Mutations in an antibody Fv designed against an Enterococcus DUF4649 protein

The target is a DUF4649 domain-containing protein from Enterococcus, with the sequence: MMLEIHYSVAGAEEVKKYDKASDFVGAQYKEVPDLQDNYQVTKVLLDGKEIELDDKTIGGLFNYLNK

The starting Fv, numbered sequentially along each chain, is: VH: EVKLEESGGGLVQPGGSMKLSCAASGFTFSDYYMNWVRQSPEKGLEWVAEIGKSIFPDAIYYAESVKERFTILRDDSKSSVYLQMNSLRAEDTGIYYCSRVDQRGNRRGSPIMDVWGAGTTVTVSS VL: DIQMTQSPTSLSASVGETVTITCRTSENIGKWLTWYQQKQGKSPQVLVYNSNKLEDGVPSRFSGSGSGTQYSLKINSLQPEDFGTYYCQHYEIGSATFGGGTKLEIK

Predicted starting complex, target first:
Amino acid sequence: MMLEIHYSVAGAEEVKKYDKASDFVGAQYKEVPDLQDNYQVTKVLLDGKEIELDDKTIGGLFNYLNK
Amino acid sequence: EVKLEESGGGLVQPGGSMKLSCAASGFTFSDYYMNWVRQSPEKGLEWVAEIGKSIFPDAIYYAESVKERFTILRDDSKSSVYLQMNSLRAEDTGIYYCSRVDQRGNRRGSPIMDVWGAGTTVTVSS
Amino acid sequence: DIQMTQSPTSLSASVGETVTITCRTSENIGKWLTWYQQKQGKSPQVLVYNSNKLEDGVPSRFSGSGSGTQYSLKINSLQPEDFGTYYCQHYEIGSATFGGGTKLEIK
């Protein structure tokens, strides 16, 4: 289940991809997470299908997937 | 009460196959990552495999020593996790535990293997 | 893969003594280290998580410390029920490594 995250840092658009959505969840548990919780999420794709978040932040995405 | 109960162990010849089962109760099974960990006198505790919660169907991970010989599976309708073991070797002998991973609630805390079963013994011998 | 070297492999001590068990890691794992106690014939039980947090119900004579690549479990004033085997562990989703264990025996 590939995860593709589009997010904004200081007005610049960035993209981060994970081969498995579970790998993102694991990366966010690290002492230094891959992505900061407060980064704004502009688009998220799971296996190419866009999902909608209530909380459009990396922290919101983590909570959405970790339910 | 949260419980895990392994079964399916026994004596098997080298090159043989065996399927272990772990029945879970007392929690929402589909929400949890599950693991198999084995123990032998020579190597102590050794992680074997992990399977992610039901919303992550491809979250399947193996120790290098068992990759391509073992298959971890879950069946949420039976609240069970399984370990299919093929091409068994003497070094696969040990007590096999299933364990649950506590990863809910605490975003800043490390996930841990918080609940373990009592284990089932696998003996690979001629 | 992370290698975890636990020392000593075995330890004899008397009731009332203080002992320290160490775990060294091949790379920095921060505070993500767990200590387990395993009594004969039982499955492992969490003692300490996040390197220094006591699991509920664990006596305060147990304490964990360390970060980075060096970690310790200290047991003050040993009791008869403390004898058994102790394991350190690093866990992350998709990977787990245990130390080789420390067998604690009564002298």

None of these binders has been made or assayed, and all structures and outcomes are predictions.

Trial 1 introduces VH R108P in CDR-H3, and the variant ranks better than the starting design. Neither side chain holds a steady target contact, while VH K53 and Q103 each lose a hydrogen bond to target N66 and VH P57 leaves target M1. The contacts do not explain the gain, though proline may stiffen the loop. This variant becomes the template, the running best on which the next trial builds.

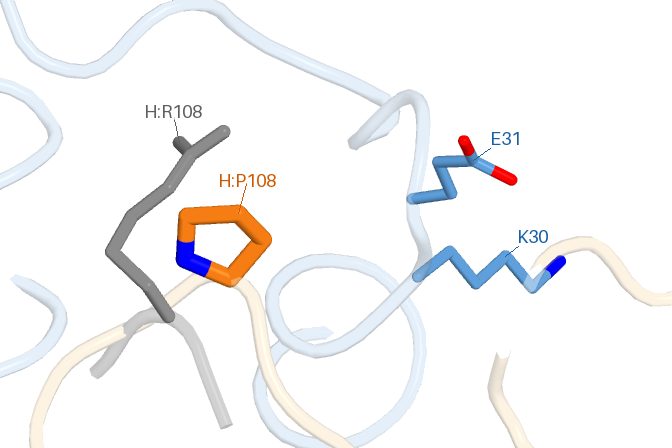
VH R108P near target K30 and E31, with the old side chain in gray, the new one in orange and target residues in blue. Throughout, dashed lines are the polar contacts of just the one model drawn; the text goes by what most predictions agree on, which may be fewer bonds.

Trial 2 combines VH I55P and F56H in CDR-H2 with VL G30I and K31R in CDR-L1, and outperforms the template in silico. VH I55 only grazed the target, whereas P55 rests against target N66. VH F56 lay across target M1, A21, S22, V25 and L65; the smaller, polar H56 keeps a ring against S22 and V25 and hydrogen-bonds to the L65 backbone. The VL positions, previously just brushing target E31, now engage it through I30 packing and a backbone hydrogen bond from R31.

The pose also shifts. VH Y33 trades its hydrogen bond to target S22 for packing on target Y29, which VH P108 also reaches. VH D58 bonds to target S22 instead of M1, and VH K53 loses its remaining bond to target N66. No single mutation can be credited, and all four are carried forward.

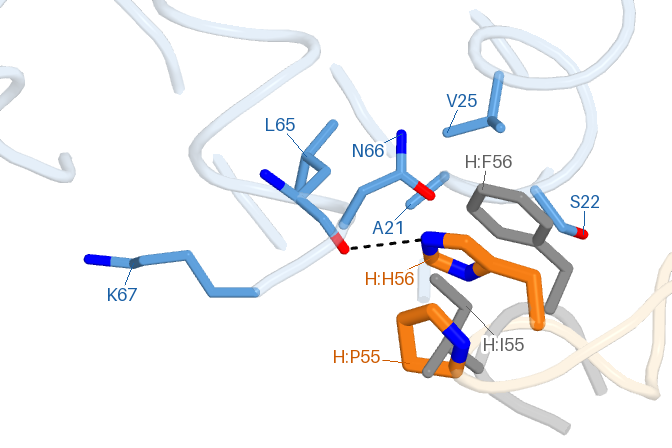
VH F56H and I55P beside target S22, V25, L65 and N66, with the old binder superimposed on the new pose.

Trial 3, VH N106D in CDR-H3, is computed to be favorable. The mutation adds a negative charge with little change in shape, but neither residue touches the target steadily, so the contacts offer no explanation. D106 joins the template.

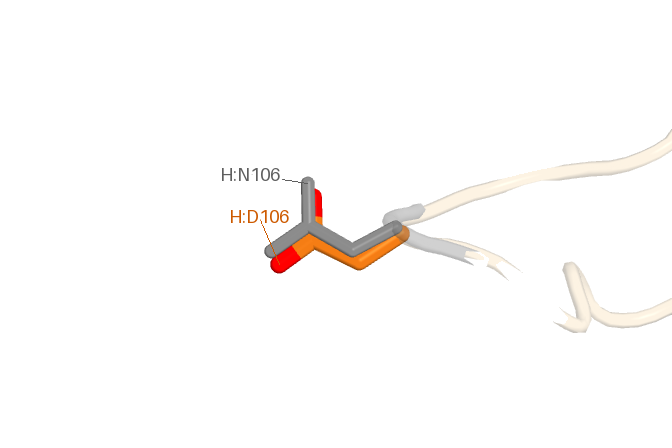
VH N106D, with no target residue near enough to be drawn.

With VH H56R, VH R107I and VL I30H, trial 4 ranks far worse, and the complex cannot be modelled with confidence. In the template, VH H56 fits against target S22, V25 and L65, while VH R107 packs on target Y29 and F62 and forms a salt bridge with D37. Isoleucine cannot make that bridge, a long arginine may fit the histidine's site poorly, and VL H30 alters the side chain lying on target E31. Any of these could contribute, and the template is kept.

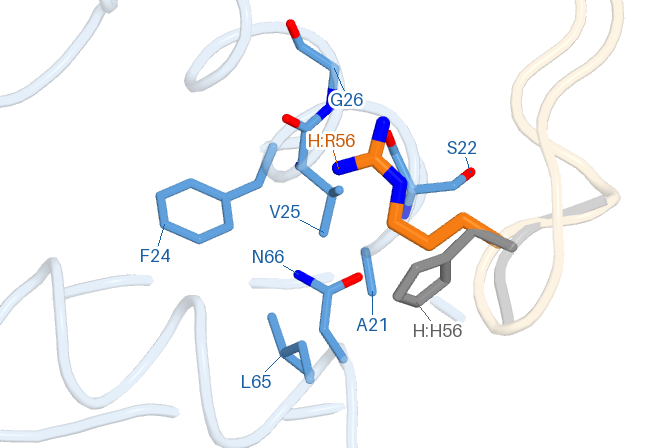
VH H56R near target S22, V25, L65 and N66, with the variant placed on the earlier design's pose.

Trial 5 makes VH Y33L, VH D58W and VL I30V, which together are computed to be strongly unfavorable. No reliable pose emerges. The set removes the CDR-H1 ring that packs on target Y29, shortens the VL side chain at target E31, and puts a bulky indole where a small carboxylate hydrogen-bonds to target S22. Their effects cannot be separated, and none is retained.

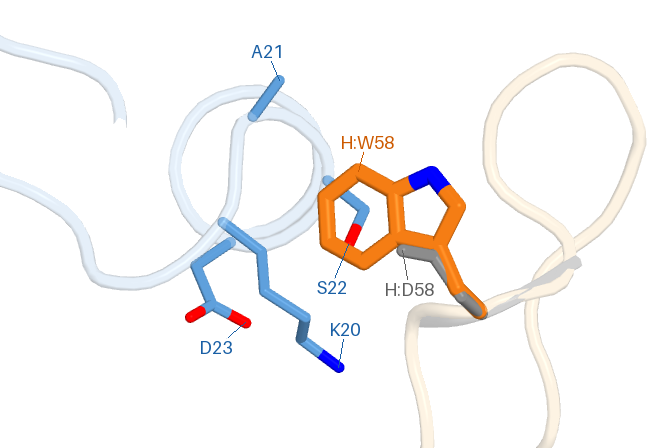
VH D58W near target K20, S22 and D23, with the variant placed on the earlier design's pose.

In trial 6, VH G105R in CDR-H3 underperforms the template by a wide margin in silico. Like the glycine, the arginine finds no steady partner, and VH P108 loses its packing on target Y29. In this background the large side chain may disturb the loop without gaining anything in return. The mutation is set aside.

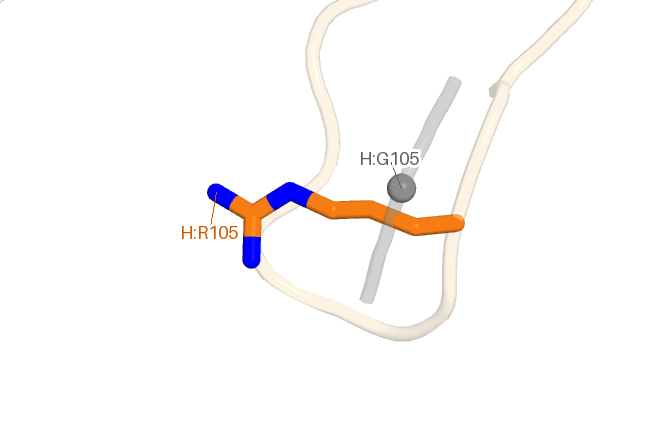
VH G105R, with no target residue within drawing range.

VH Q103V, in trial 7, ranks worse. Glutamine and valine both pack on target Y29 from CDR-H3, so the contacts do not account for the decline, although the shorter, branched side chain may sit differently in this version of the loop. The template is unchanged.

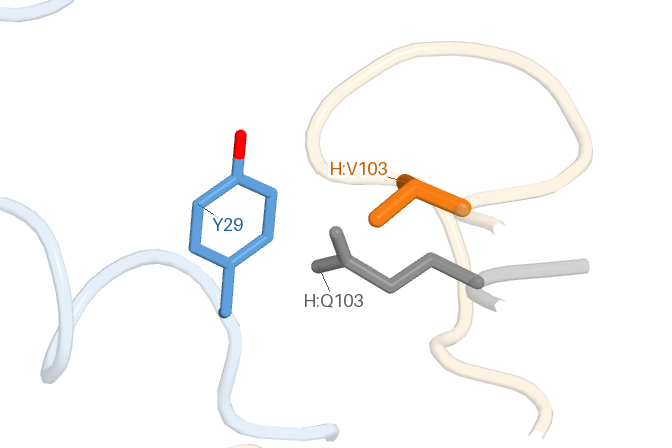
VH Q103V beside target Y29.

Trial 8 brings together VH Y33D, K53T and P108L and ranks far below the template, with no dependable pose. All three original residues pack on target Y29, and P108 also touches target K30. Two shorter polar side chains and the loss of a rigid proline plausibly dismantle the surface around that ring, though the share of each is unknown. The set is discarded.

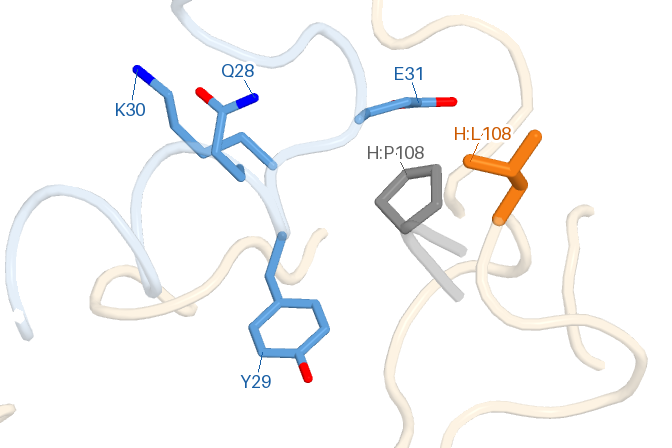
VH P108L near target Y29 and K30, with the variant placed on the earlier design's pose.

For trial 9, the combination of VH P55N, H56T and P108T with VL I93L is computed to be highly unfavorable. The binder's placement becomes uncertain. The CDR-H2 mutations replace the residues lying against target S22, V25, L65 and N66, and the other two alter side chains on target Y29. Removing two prolines may also loosen the loops. No one cause is isolated, and the template stands.

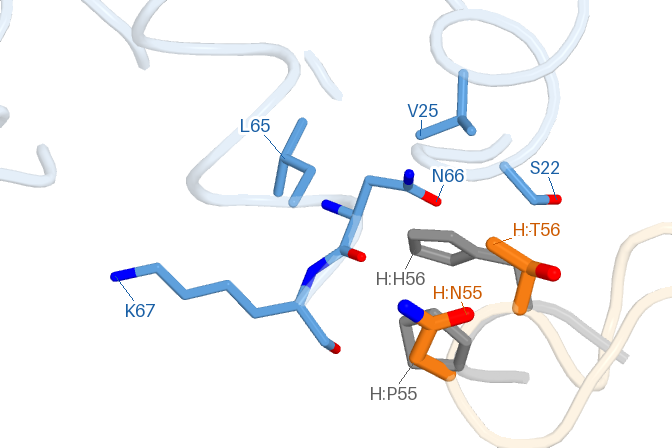
VH H56T and P55N near target S22, V25, L65 and N66.

Trial 10, VL I93V in CDR-L3, underperforms in silico. Valine still packs on target Y29, but with one carbon fewer it may fill the space less well in this template. Isoleucine stays.

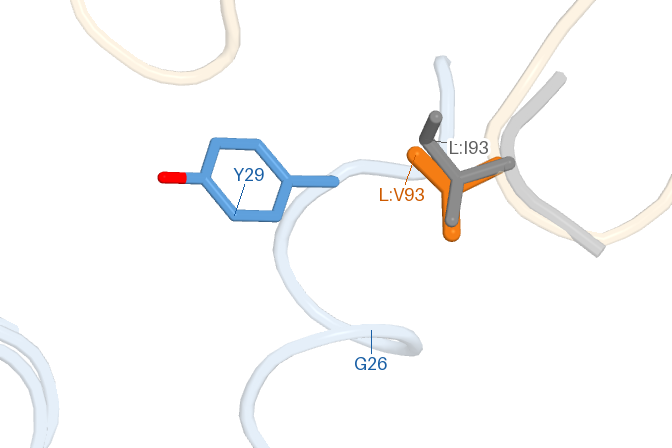
VL I93V beside target G26 and Y29.

Trial 11 joins VH Q103V and G105R with VL E92D, and ranks better than the template. VH R105 now packs on target Y29 and F62, hydrogen-bonds to the Q28 backbone and forms a salt bridge with D37. Arginine suits this site because its long stem can lie along aromatic rings while its charged tip reaches the carboxylate. It takes over from VH R107, which loses target D37 and F62, and VH P108 leaves target Y29.

VH V103 keeps the packing on target Y29. VL D92, like the longer glutamate, packs on target K30 and hydrogen-bonds to the E31 backbone, while VL I93 gains target G26 and K30. Both VH mutations were unfavorable alone, so their value appears to depend on context, perhaps a rearranged CDR-H3, and the part played by E92D is not isolated. All three enter the template.

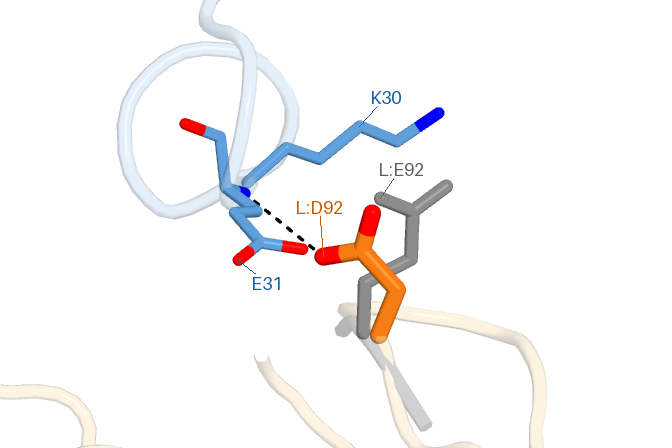
VL E92D beside target K30 and E31.

In trial 12, VH P55Y ranks much worse and leaves no trustworthy pose. Proline packs compactly on target N66. Tyrosine may be too large there, or may relax the turn that positions the neighboring VH H56. Proline is retained.

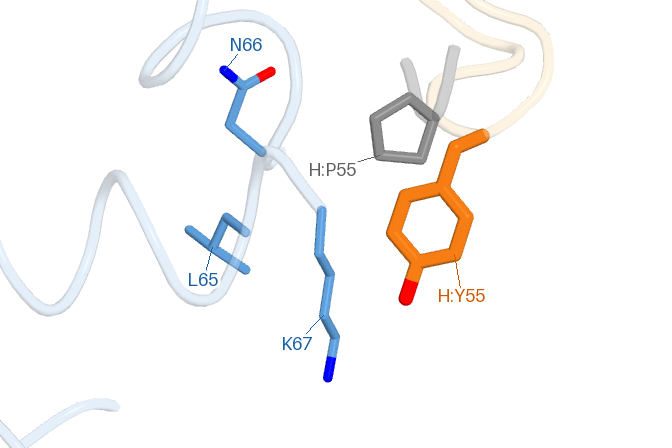
VH P55Y near target L65, N66 and K67.

Trial 13 applies VH Y33N, VH D58T and VL I30L, and underperforms heavily in silico, again without a credible pose. It removes the aromatic partner of target Y29 and the carboxylate bonded to target S22, and reshapes the side chain on target E31. Trial 5 changed the same positions with a similar result, suggesting that at least one is sensitive. The template is left as it is.

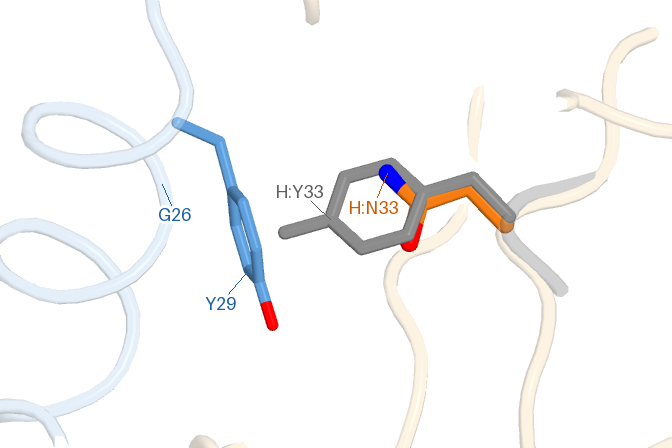
VH Y33N near target G26 and Y29, with the variant placed on the earlier design's pose.

Trial 14, comprising VL I29L, E55F and I93V, is computed to be roughly neutral. The first two positions, in CDR-L1 and CDR-L2, have no steady target contact before or after. VL V93 keeps target G26 and Y29 but no longer reaches K30. The mutations are not adopted.

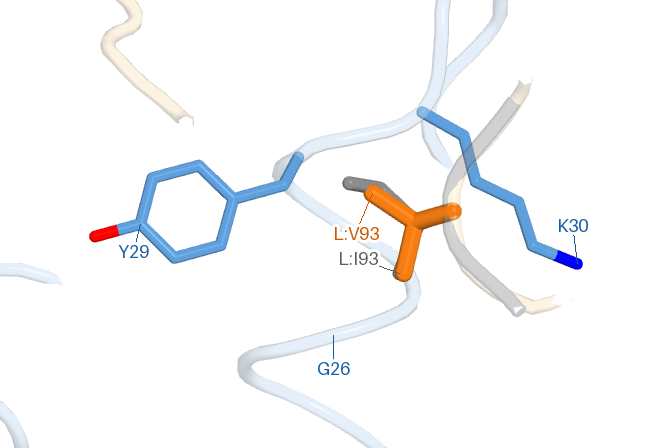
VL I93V near target G26, Y29 and K30.

On its own in trial 15, VL I93V ranks about level with the template. It again gives up only target K30, a contact that therefore seems dispensable. The cost seen in trial 10 does not recur, possibly because the surrounding interface has changed. The template keeps I93.

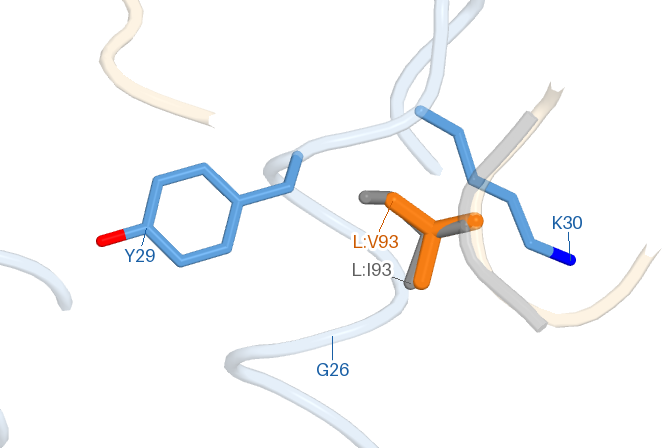
VL I93V with target G26, Y29 and K30.

The best design is that of trial 11, which ranks far better than the start and has a confidently modelled interface. It carries VH I55P, F56H, Q103V, G105R, N106D and R108P, with VL G30I, K31R and E92D.

Its sequence is: VH: EVKLEESGGGLVQPGGSMKLSCAASGFTFSDYYMNWVRQSPEKGLEWVAEIGKSPHPDAIYYAESVKERFTILRDDSKSSVYLQMNSLRAEDTGIYYCSRVDVRRDRPGSPIMDVWGAGTTVTVSS VL: DIQMTQSPTSLSASVGETVTITCRTSENIIRWLTWYQQKQGKSPQVLVYNSNKLEDGVPSRFSGSGSGTQYSLKINSLQPEDFGTYYCQHYDIGSATFGGGTKLEIK

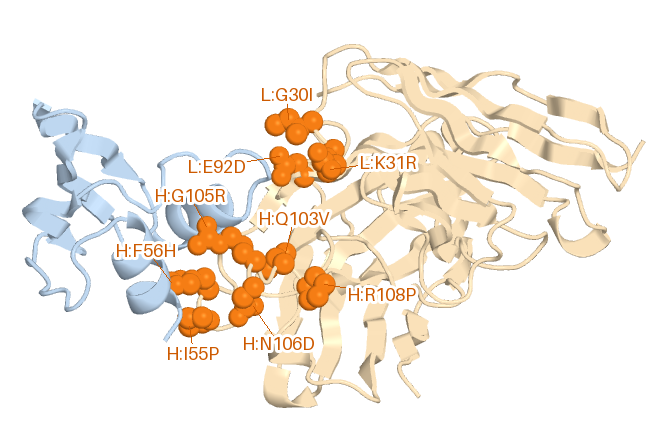
The whole final complex, with the target in pale blue, the binder in pale orange and side chains that differ from the start as orange spheres.

The predictions favor a binder that surrounds target Y29 with aromatic and aliphatic surface, here from VH Y33, V103 and R105 and from VL I93, where valine is tolerated in the final background. They also favor an arginine that packs on target F62 and pairs with D37, supplied by VH position 107 or, with accompanying mutations, 105. In CDR-H2, the preferred arrangement has a compact proline at VH 55 against target N66, a hydrogen-bonding ring at VH 56 against target S22, V25 and L65, and a small acid at VH 58 bonding to target S22. Target K30 and E31 are met by packing from VL I30, W32 and D92, and by hydrogen bonds involving the backbone from VL R31, W32 and D92. VH P108 and D106 are favored for reasons the contacts do not reveal.

The predictions disfavor tyrosine at VH 55, and VH G105R or Q103V made alone. Every combination that replaces VH Y33, H56 or D58 also fares badly, although none of those positions is isolated as the cause.